# Antibody side chains against a winged helix-turn-helix domain

The surface covered by the antibody comprised one face of a helix, the loop that follows it, and parts of the neighboring strands. It belonged to a winged helix-turn-helix domain-containing protein from Pseudomonadota.

Target sequence: MGNSKQSKCYNISLTAQRSRILSWLSEGKTLTTFQARNKLEIMHPSGRVLELRQRGWNIKTDWTTELSPEGVAHRVAKYFLAGGRNDA

Starting heavy and light variable domains: VH: QVQLVESGGGSVQPGRSLRLSCEASGFTLSNYAMHWVRQPPGKGLEWVSSINPDGSSTAYADSVKGRFTISRDNARNSLYLQMNSLRLEDTAFYYCAKSREPNRYFSFLLEYWGQGTLVTVSS VL: QSVLTQPPSASGTPGQRVTISCSGSSSISVGTSFYWYQQLPGTAPKLLIYRNSERPSGVPDRFSGSRSGTSASLAISGLRSEDEADYYCAAIDFSRGIHYVFGTGTKVTVL

Computed backbone of the complex, before any changes:
Amino acid sequence: MGNSKQSKCYNISLTAQRSRILSWLSEGKTLTTFQARNKLEIMHPSGRVLELRQRGWNIKTDWTTELSPEGVAHRVAKYFLAGGRNDA
Amino acid sequence: QVQLVESGGGSVQPGRSLRLSCEASGFTLSNYAMHWVRQPPGKGLEWVSSINPDGSSTAYADSVKGRFTISRDNARNSLYLQMNSLRLEDTAFYYCAKSREPNRYFSFLLEYWGQGTLVTVSS
Amino acid sequence: QSVLTQPPSASGTPGQRVTISCSGSSSISVGTSFYWYQQLPGTAPKLLIYRNSERPSGVPDRFSGSRSGTSASLAISGLRSEDEADYYCAAIDFSRGIHYVFGTGTKVTVL
């Protein structure tokens, strides 16, 4: 009952989120979790990326080191589109 | 100064083949995704094909899939389009275009375009 | 296959505001970004708007873009004679992989 309605709304919302990720990445940009939440309104970007990878999208993770305001180094994940959906 | 110069166009009969070339200068081709877009005379633009910077991934419009092959030779700063089994509807100006972002990422922002080369398919 | 439909023509006098619509077929996702290209007579297309409303360096701010649902709109304020050109919207159809789709095109005439 509620699960059926939630599943339809959830899938429509997830489809839109995946398209927002793909549109962002298709412009040659990388996407961090922070950008996904704040720029694309996607709370769980790693789950969307997993779904896109399962659907054949060639999305890779690039790791880099950034300094916090306190000067502490930490790794930041950046997603990027390396090619089309079906690597030929 | 960025330049893209297409060549290899001409008149052919249906069923025949042509190979288009796009010579790049003013930038390092291997840093950019590249694209072919066509425009029938007096008509609109149609995306044809794209290839990522190292050539490992390609994409094609449904209308050309299986007949056209995009490729690149980064050492020669050249992009190619092999067009087989040509049809009347393939008649168009063919443009090569350069993506905006310089890296290994796949990008569809078509920043700079060449002047085009005309392909005419007629019986 | 995806279609982006534009009116075939639009016109205005110098100083007027002209708008061009771009309507996406049902396969165009509401999350997809729209792009706009200008093609001056006898020249190759030029990127005018990206990510729905962003302007590349060198594009005047009298060009503006927007989107609503699966549709996009380009507005040209303060129309000038040099704006006489063909205008194409574009989007990526992700439903069948990466398919870059151009609109049907709009010829803008300055009267």
């Amino acid at each position: 009952m509620g699960n059926s309605k939630q599943s339809k709304c959830y899938n429509i919302s997830l489809t839109a989120q995946r398209s927002r990720i793909l549109s962002w990445l298709s412009e040659g940009k990388t996407l961090t979790t922070f950008q996904a939440r704040n720029k694309l309104e996607i709370m769980h970007p790693s789950g969307r990326v997993l779904e896109l990878r399962q659907r054949g999208w060639n999305i890779k993770t690039d790791w880099t080191t950034e300094l916090s305001p306190e000067g502490v180094a930490h790794r930041v994940a950046k997603y990027f589109l390396a090619g089309g959906r079906n690597d030929a | 100064q960025v330049q893209l110069v297409e060549s290899g166009g001409g008149s052919v009969q249906p069923g025949r083949s042509l190979r288009l070339s796009c010579e790049a200068s003013g930038f390092t081709l291997s840093n950019y995704a590249m694209h072919w877009v066509r425009q029938p005379p007096g008509k609109g633009l149609e995306w044809v094909s794209s290839i990522n910077p190292d050539g490992s991934s390609t994409a094609y419009a449904d209308s050309v899939k299986g007949r056209f092959t995009i490729s690149r030779d980064n050492a020669r700063n050249s992009l190619y389009l092999q067009m087989n089994s040509l049809r009347l509807e393939d008649t168009a100006f063919y443009y090569c275009a350069k993506s905006r972002e310089p890296n290994r990422y796949f990008s569809f922002l078509l920043e700079y375009w060449g002047q085009g080369t005309l392909v005419t398919v007629s019986s | 296959q995806s279609v982006l439909t534009q009116p075939p023509s639009a016109s205005g006098t110098p100083g007027q505001r002209v708008t061009i619509s771009c309507s996406g077929s049902s396969s165009i996702s509401v999350g997809t970004s729209f792009y706009w290209y200008q093609q001056l007579p006898g020249t190759a297309p030029k990127l005018l708007i990206y990510r729905n409303s962003e302007r590349p360096s060198g594009v005047p701010d009298r060009f503006s873009g927007s989107r609503s649902g699966t549709s996009a709109s380009l507005a040209i304020s303060g129309l000038r004679s040099e704006d006489e050109a063909d205008y194409y919207c574009a989007a990526i159809d992700f439903s069948r992989g990466i398919h870059y789709v151009f609109g049907t095109g709009t010829k803008v005439t300055v009267l």

All structures here were modeled, and every outcome is a prediction drawn from those models, with nothing measured. Residues are numbered sequentially along each chain, without an antibody numbering scheme. Each round applied script-chosen swaps to the best design so far, the incumbent.

## 1. Light positions 50, 94 and 95

Tryptophan in place of light Tyr50, leucine in place of light Phe94 and aspartate in place of light Ser95 were predicted to diminish binding. The variant had no reliable pose. Phe94, in CDR-L3, had rested against target Leu22, Ser23, Ser26 and Trp57, whereas Ser95 only grazed the target and framework Tyr50 made no steady contact. Losing the ring was a plausible but unisolated cause.

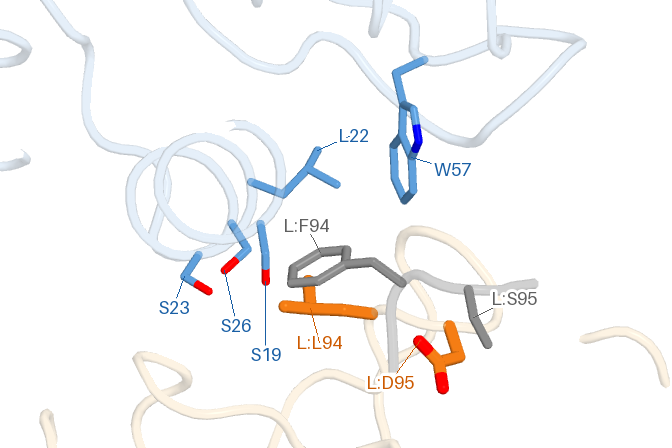
Leucine at light 94 and aspartate at light 95 near target Leu22, Ser23 and Trp57, with old side chains gray, new ones orange and target residues blue. Each close-up shows one of several predicted models, with close polar atoms joined by dashes; a bond that most other predictions lack is treated as absent in the text.

## 2. Heavy positions 108 and 109

With leucine in place of heavy Phe108 and threonine in place of heavy Leu109, the design underperformed in silico. These CDR-H3 residues had supplied a backbone hydrogen bond to target Ser26 and packing against target Glu27, respectively. Threonine may have been too short to cover the glutamate, but the variant could not be placed with confidence.

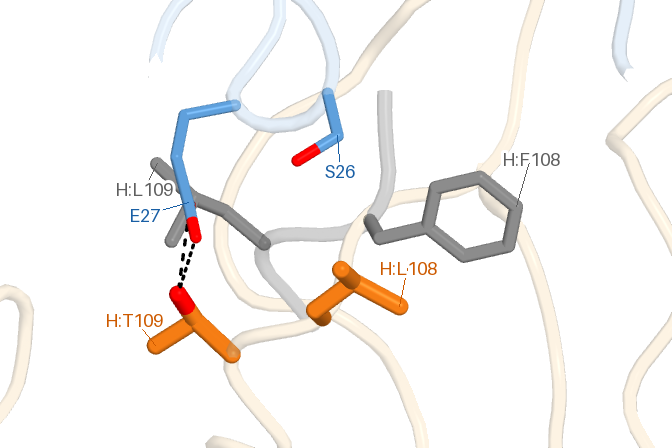
Leucine at heavy 108 and threonine at heavy 109 beside target Ser26 and Glu27.

## 3. Light positions 31 and 97

Aspartate in place of light Gly31 and asparagine in place of light Gly97 were predicted to boost binding. Both glycines had only brushed the target. Asp31, in CDR-L1, formed a salt bridge with target Arg20 and lay against target Tyr10 and Ala16. Asn97, in CDR-L3, packed against target Arg85 and hydrogen-bonded to its backbone. Both seemed to fill unused space with suitable polar groups, and the pair entered the incumbent.

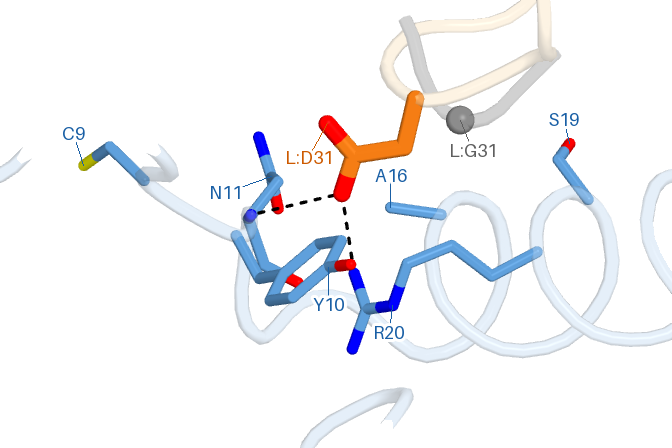
Aspartate at light 31 with target Tyr10, Ala16 and Arg20.

## 4. Heavy position 52 and light position 35

Predicted affinity fell steeply with phenylalanine in place of heavy Asn52 and glutamate in place of light Tyr35. Asn52, in CDR-H2, had hydrogen-bonded to the backbone of target Ala82, which a phenyl ring cannot do. Tyr35, in CDR-L1, had both covered and hydrogen-bonded to target Glu27, so an acid there probably brought repulsion. No dependable pose emerged.

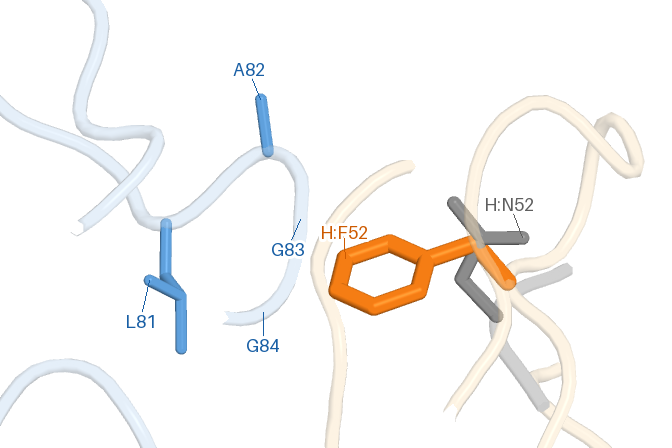
Phenylalanine at heavy 52 near target Leu81, Ala82 and Gly83.

## 5. Light positions 51 and 98

Glutamate in place of light Arg51, with tyrosine in place of light Ile98, was predicted to be severely damaging. Arg51, in CDR-L2, had formed a salt bridge with target Glu27 despite lying near the positive target Lys29. Reversing its charge presumably cost more than it relieved. Tyrosine may also have crowded target Trp57 and Gly84, where Ile98 had packed, though the modeled placement was too uncertain to tell.

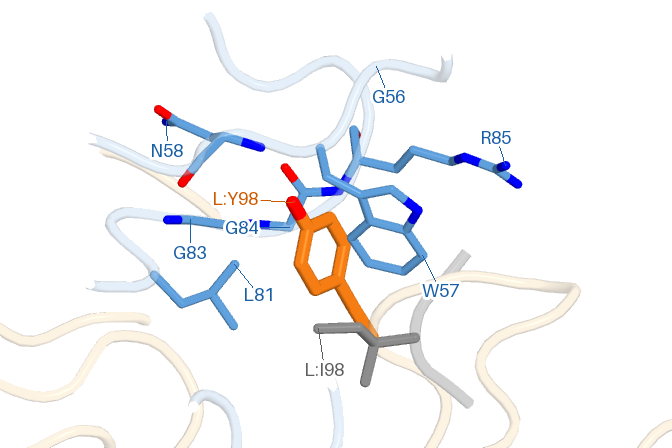
Tyrosine at light 98, overlaid on the earlier design's pose, near target Trp57 and Gly84.

## 6. Heavy positions 57, 103 and 108

A design with phenylalanine in place of heavy Ser57, threonine in place of heavy Asn103 and methionine in place of heavy Phe108 outperformed the incumbent in silico and replaced it. In CDR-H2, Phe57 traded serine's hydrogen bond to the target Gly84 backbone for packing over target Gly83 and Gly84. Glycines leave the backbone exposed, which can suit a flat ring.

Thr103 kept the hydrogen bond to the target Gly28 backbone and added packing there, while Met108 preserved the backbone bond to target Ser26. Heavy Phe106 exchanged a backbone bond with target Leu81 for one with Gly28, and heavy Asn52 lost its bond to target Ala82. No single swap could take the credit.

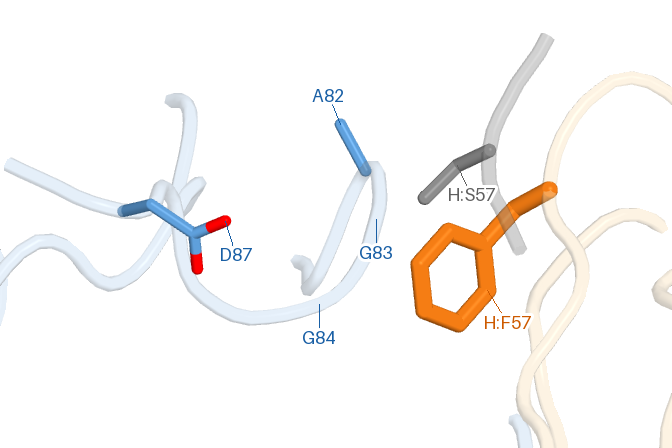
Phenylalanine at heavy 57 beside target Gly83 and Gly84.

## 7. Heavy positions 106 and 107, light position 33

Arginine in place of heavy Phe106, leucine in place of heavy Ser107 and arginine in place of light Ser33 were predicted to diminish binding greatly. Ser107 had sat against target Glu27, while Phe106 and Ser33 had used their backbones to bond with target Gly28 and Ser23. Enlarging two closely placed serines may have caused crowding, but no credible pose was available to check.

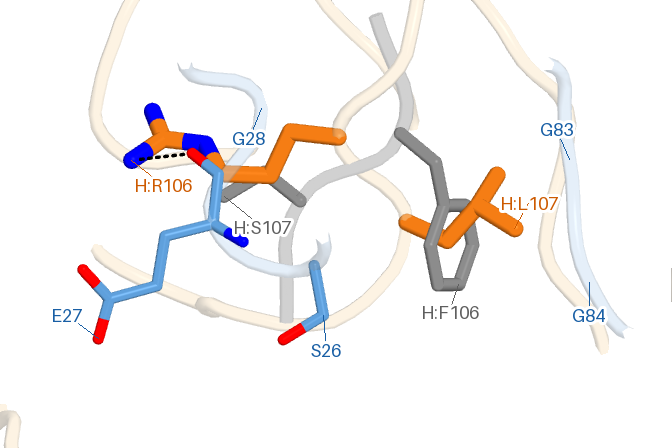
Arginine at heavy 106 and leucine at heavy 107 near target Ser26, Glu27 and Gly28.

## 8. Heavy position 106 and light position 33

Tyrosine in place of heavy Phe106 and histidine in place of light Ser33 were predicted to be tolerated, with essentially no change. Both backbone bonds survived, as suits contacts that need no particular side chain. His33 also packed against target Ser23 and hydrogen-bonded to target Glu27. The additions brought no apparent benefit, and the incumbent stayed.

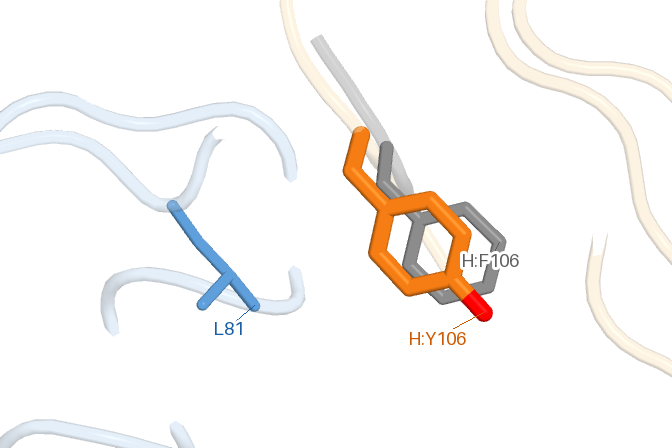
Tyrosine at heavy 106 next to target Leu81.

## 9. Heavy positions 106 and 109, light position 35

Tryptophan in place of heavy Phe106, isoleucine in place of heavy Leu109 and tryptophan in place of light Tyr35 badly underperformed in silico. Trp106 gained contacts with target Leu81 and Gly83, and Ile109 still lay against target Glu27. However, Trp35 scarcely reached Glu27, losing the tyrosine's hydrogen bond, and heavy Ser107 also came away from it. The looser hold on this glutamate likely outweighed the added packing.

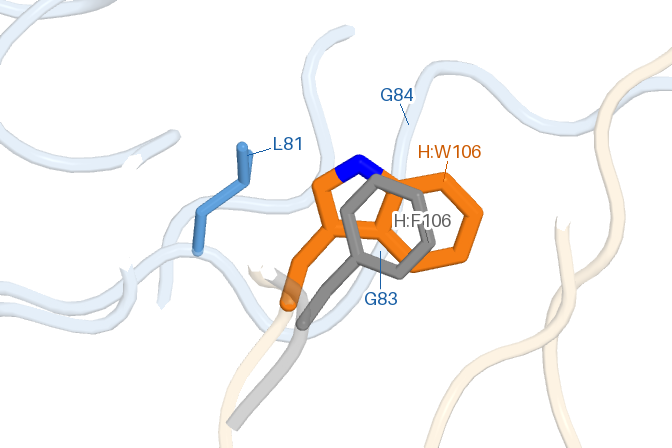
Tryptophan at heavy 106 with target Leu81, Gly83 and Gly84.

## 10. Heavy positions 57 and 105, light position 94

Threonine in place of heavy Phe57, threonine in place of heavy Tyr105 and tyrosine in place of light Phe94 sent predicted affinity down sharply. The model found no convincing pose. Two broad rings had been removed, one from target Gly83 and Gly84 and the other, in CDR-H3, from target Gly28, Thr30 and Phe80. Tyr94 also added a hydroxyl that may have suited the greasy patch at target Leu22 and Trp57 poorly.

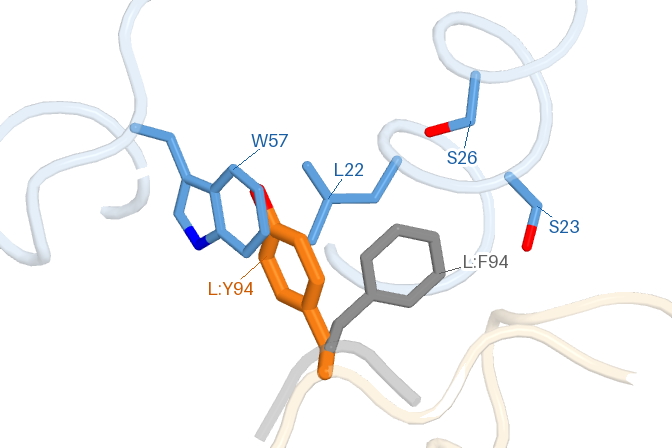
Tyrosine at light 94, overlaid on the earlier design's pose, near target Leu22, Ser26 and Trp57.

## 11. Heavy position 107, light positions 33 and 94

Lysine in place of heavy Ser107, threonine in place of light Ser33 and tyrosine in place of light Phe94 were predicted to be highly damaging. Lysine might have paired with target Glu27, which Ser107 had touched, yet no trustworthy pose resulted. Tyr94 and a larger residue at heavy 107 had each appeared in an earlier steep loss, leaving both suspect.

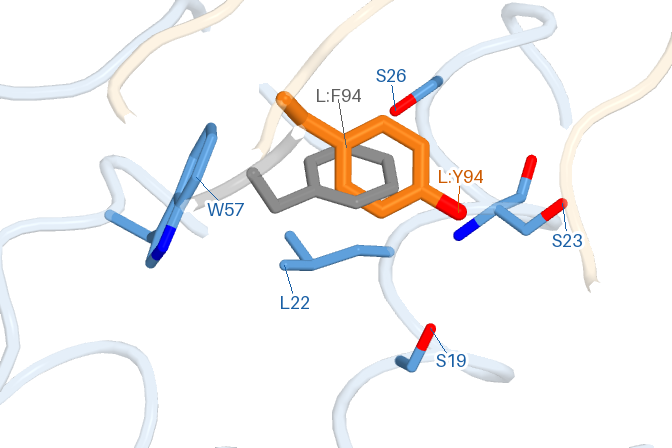
Tyrosine at light 94 among target Leu22, Ser23, Ser26 and Trp57.

## 12. Heavy positions 100 and 106

Predicted affinity rose with leucine in place of heavy Arg100 and isoleucine in place of heavy Phe106, and both were carried forward. Position 100 made no steady target contact either way, and Ile106 kept the backbone bond to target Gly28. Elsewhere, heavy Phe57 spread onto target Leu81 and Ala82, and heavy Met108 packed against target Ser26. Light Phe94 left Ser26, and light Thr32 lost a hydrogen bond to target Ser23. The benefit may have been indirect, through a resettling of CDR-H3.

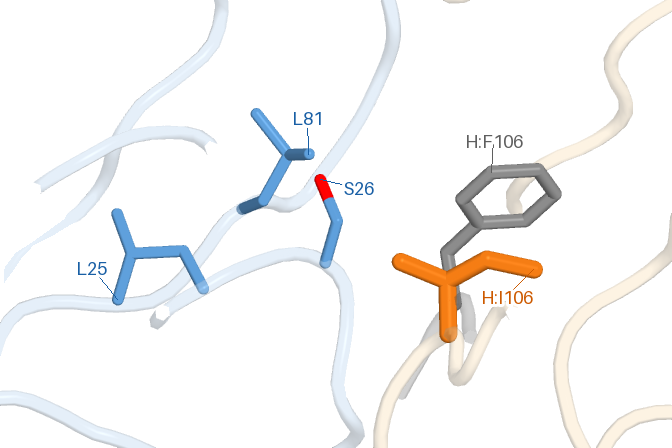
Isoleucine at heavy 106 near target Leu25, Ser26 and Leu81.

## 13. Heavy position 108 and light position 97

Lysine in place of heavy Met108 and glutamine in place of light Asn97 underperformed in silico by a wide margin. Lysine put a charge where methionine had lain against target Ser26. Glutamine's extra carbon may have misplaced the amide that had bonded to the target Arg85 backbone. With the pose unresolved, both explanations remained tentative.

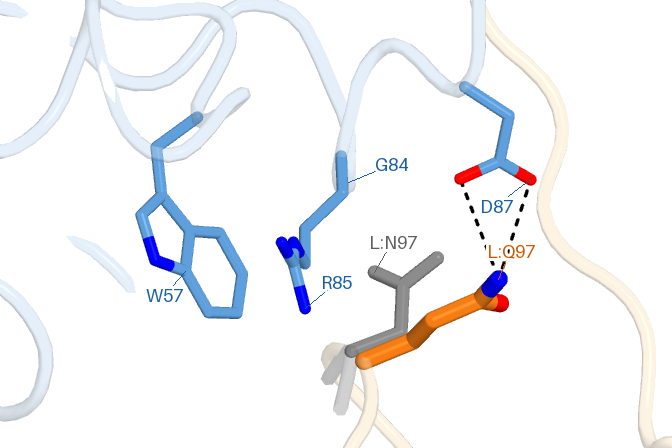
Glutamine at light 97 near target Gly84 and Arg85.

## 14. Heavy positions 105 and 106

Asparagine in place of heavy Tyr105 and phenylalanine in place of heavy Ile106 were predicted to diminish binding substantially. Asn105 touched target Phe80 but missed target Gly28 and Thr30, suggesting that it was too short. The restored Phe106 added a backbone bond to target Leu81, but the packing that heavy Phe57 and Met108 had gained in round 12 disappeared, so either swap could have contributed.

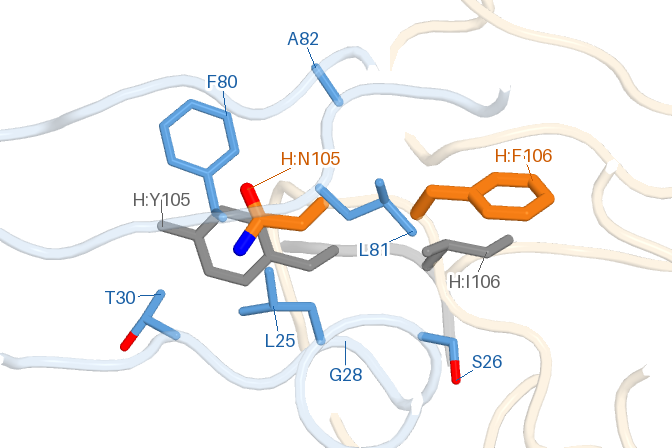
Asparagine at heavy 105 and phenylalanine at heavy 106 with target Gly28, Thr30, Phe80 and Leu81.

## 15. Heavy positions 103 and 107

With valine in place of heavy Thr103 and asparagine in place of heavy Ser107, predicted affinity fell a long way. Valine matches threonine's shape but lacks its hydroxyl, and it kept the packing against target Gly28 while losing the hydrogen bond. Asn107 merely skimmed target Ser26 and Glu27. Heavy Phe57 and Tyr105 shed contacts too, hinting that these small polar residues had helped seat the loop.

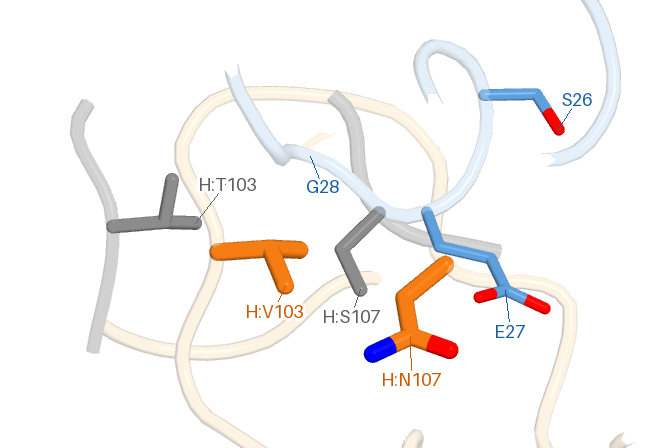
Valine at heavy 103 and asparagine at heavy 107 beside target Ser26, Glu27 and Gly28.

## 16. Heavy positions 105 and 108

Arginine in place of heavy Tyr105 and phenylalanine in place of heavy Met108 left predicted affinity about level. Arg105 covered target Gly28, Thr30 and Phe80 as tyrosine had, and added a salt bridge with target Asp62. Phe108 matched methionine's contacts with target Ser26. Reach therefore seemed to matter more than an aromatic ring at 105. The incumbent was retained.

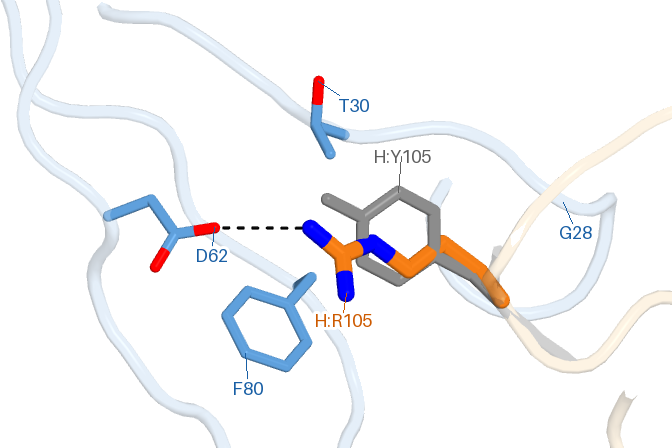
Arginine at heavy 105 with target Thr30, Asp62 and Phe80.

## 17. Heavy position 109, light positions 35 and 94

Aspartate in place of heavy Leu109, histidine in place of light Tyr35 and leucine in place of light Phe94 were predicted to be very damaging. Asp109 lost contact with target Glu27, perhaps through repulsion. His35 kept a hydrogen bond to that glutamate but no longer packed against it, nor did heavy Ser107. Leu94 touched target Leu22 and Ser26 but lost Ser23 and Trp57. Two separate patches had thus thinned at once.

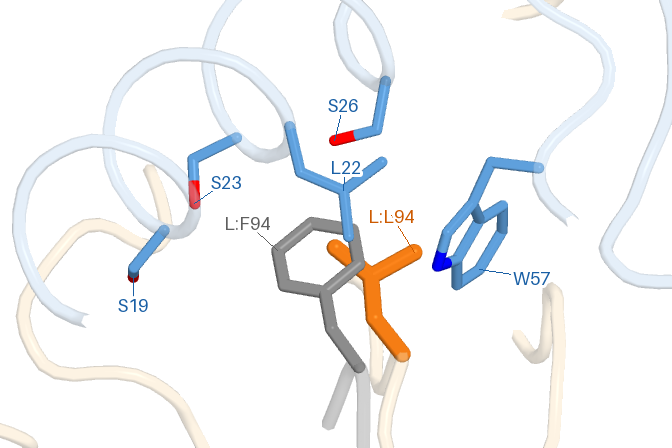
Leucine at light 94 near target Leu22, Ser26 and Trp57.

## What the target wants from a binder

The best design was that of round 12. It carried heavy Phe57, Leu100, Thr103, Ile106 and Met108 with light Asp31 and Asn97, and far outperformed the start in silico, with moderate confidence in its modeled interface.

Its sequence: VH: QVQLVESGGGSVQPGRSLRLSCEASGFTLSNYAMHWVRQPPGKGLEWVSSINPDGSFTAYADSVKGRFTISRDNARNSLYLQMNSLRLEDTAFYYCAKSLEPTRYISMLLEYWGQGTLVTVSS VL: QSVLTQPPSASGTPGQRVTISCSGSSSISVDTSFYWYQQLPGTAPKLLIYRNSERPSGVPDRFSGSRSGTSASLAISGLRSEDEADYYCAAIDFSRNIHYVFGTGTKVTVL

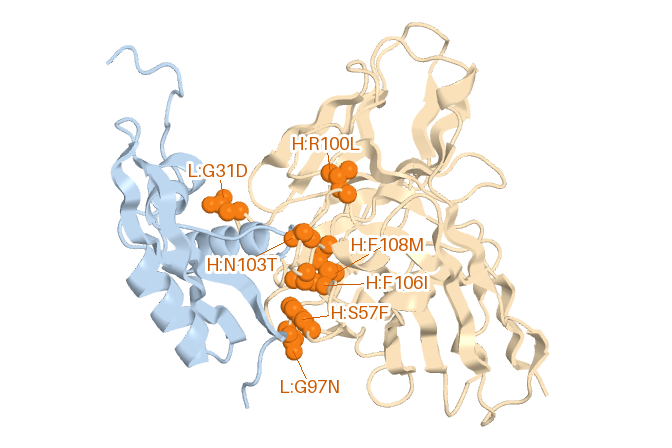
The whole final complex, with the target pale blue, the antibody pale orange and the side chains that differ from the start as orange spheres.

The predictions favored surrounding target Glu27 with light Tyr35 as a hydrogen-bond donor, light Arg51 as a counter-charge, a small serine at heavy 107 and nonpolar leucine at heavy 109. They also favored broad side chains on the strands: phenylalanine at light 94 against target Leu22 and Trp57, phenylalanine at heavy 57 over target Leu81 to Gly84, and tyrosine or arginine at heavy 105 across target Thr30 and Phe80.

The preferred polar partners were light Asp31 for target Arg20, heavy Arg104 for target Asp62, and heavy Thr103 and light Asn97 for the backbones of target Gly28 and Arg85. Heavy 106 and 108 bonded through their own backbones and allowed some variety, with isoleucine at 106 and methionine or phenylalanine at 108 faring best.

Because swaps came in groups, these preferences remained inferences. The predictions disfavored acids beside target Glu27, larger residues at heavy 107, short ones at heavy 105, and replacing light Tyr35 or Phe94, even with close relatives.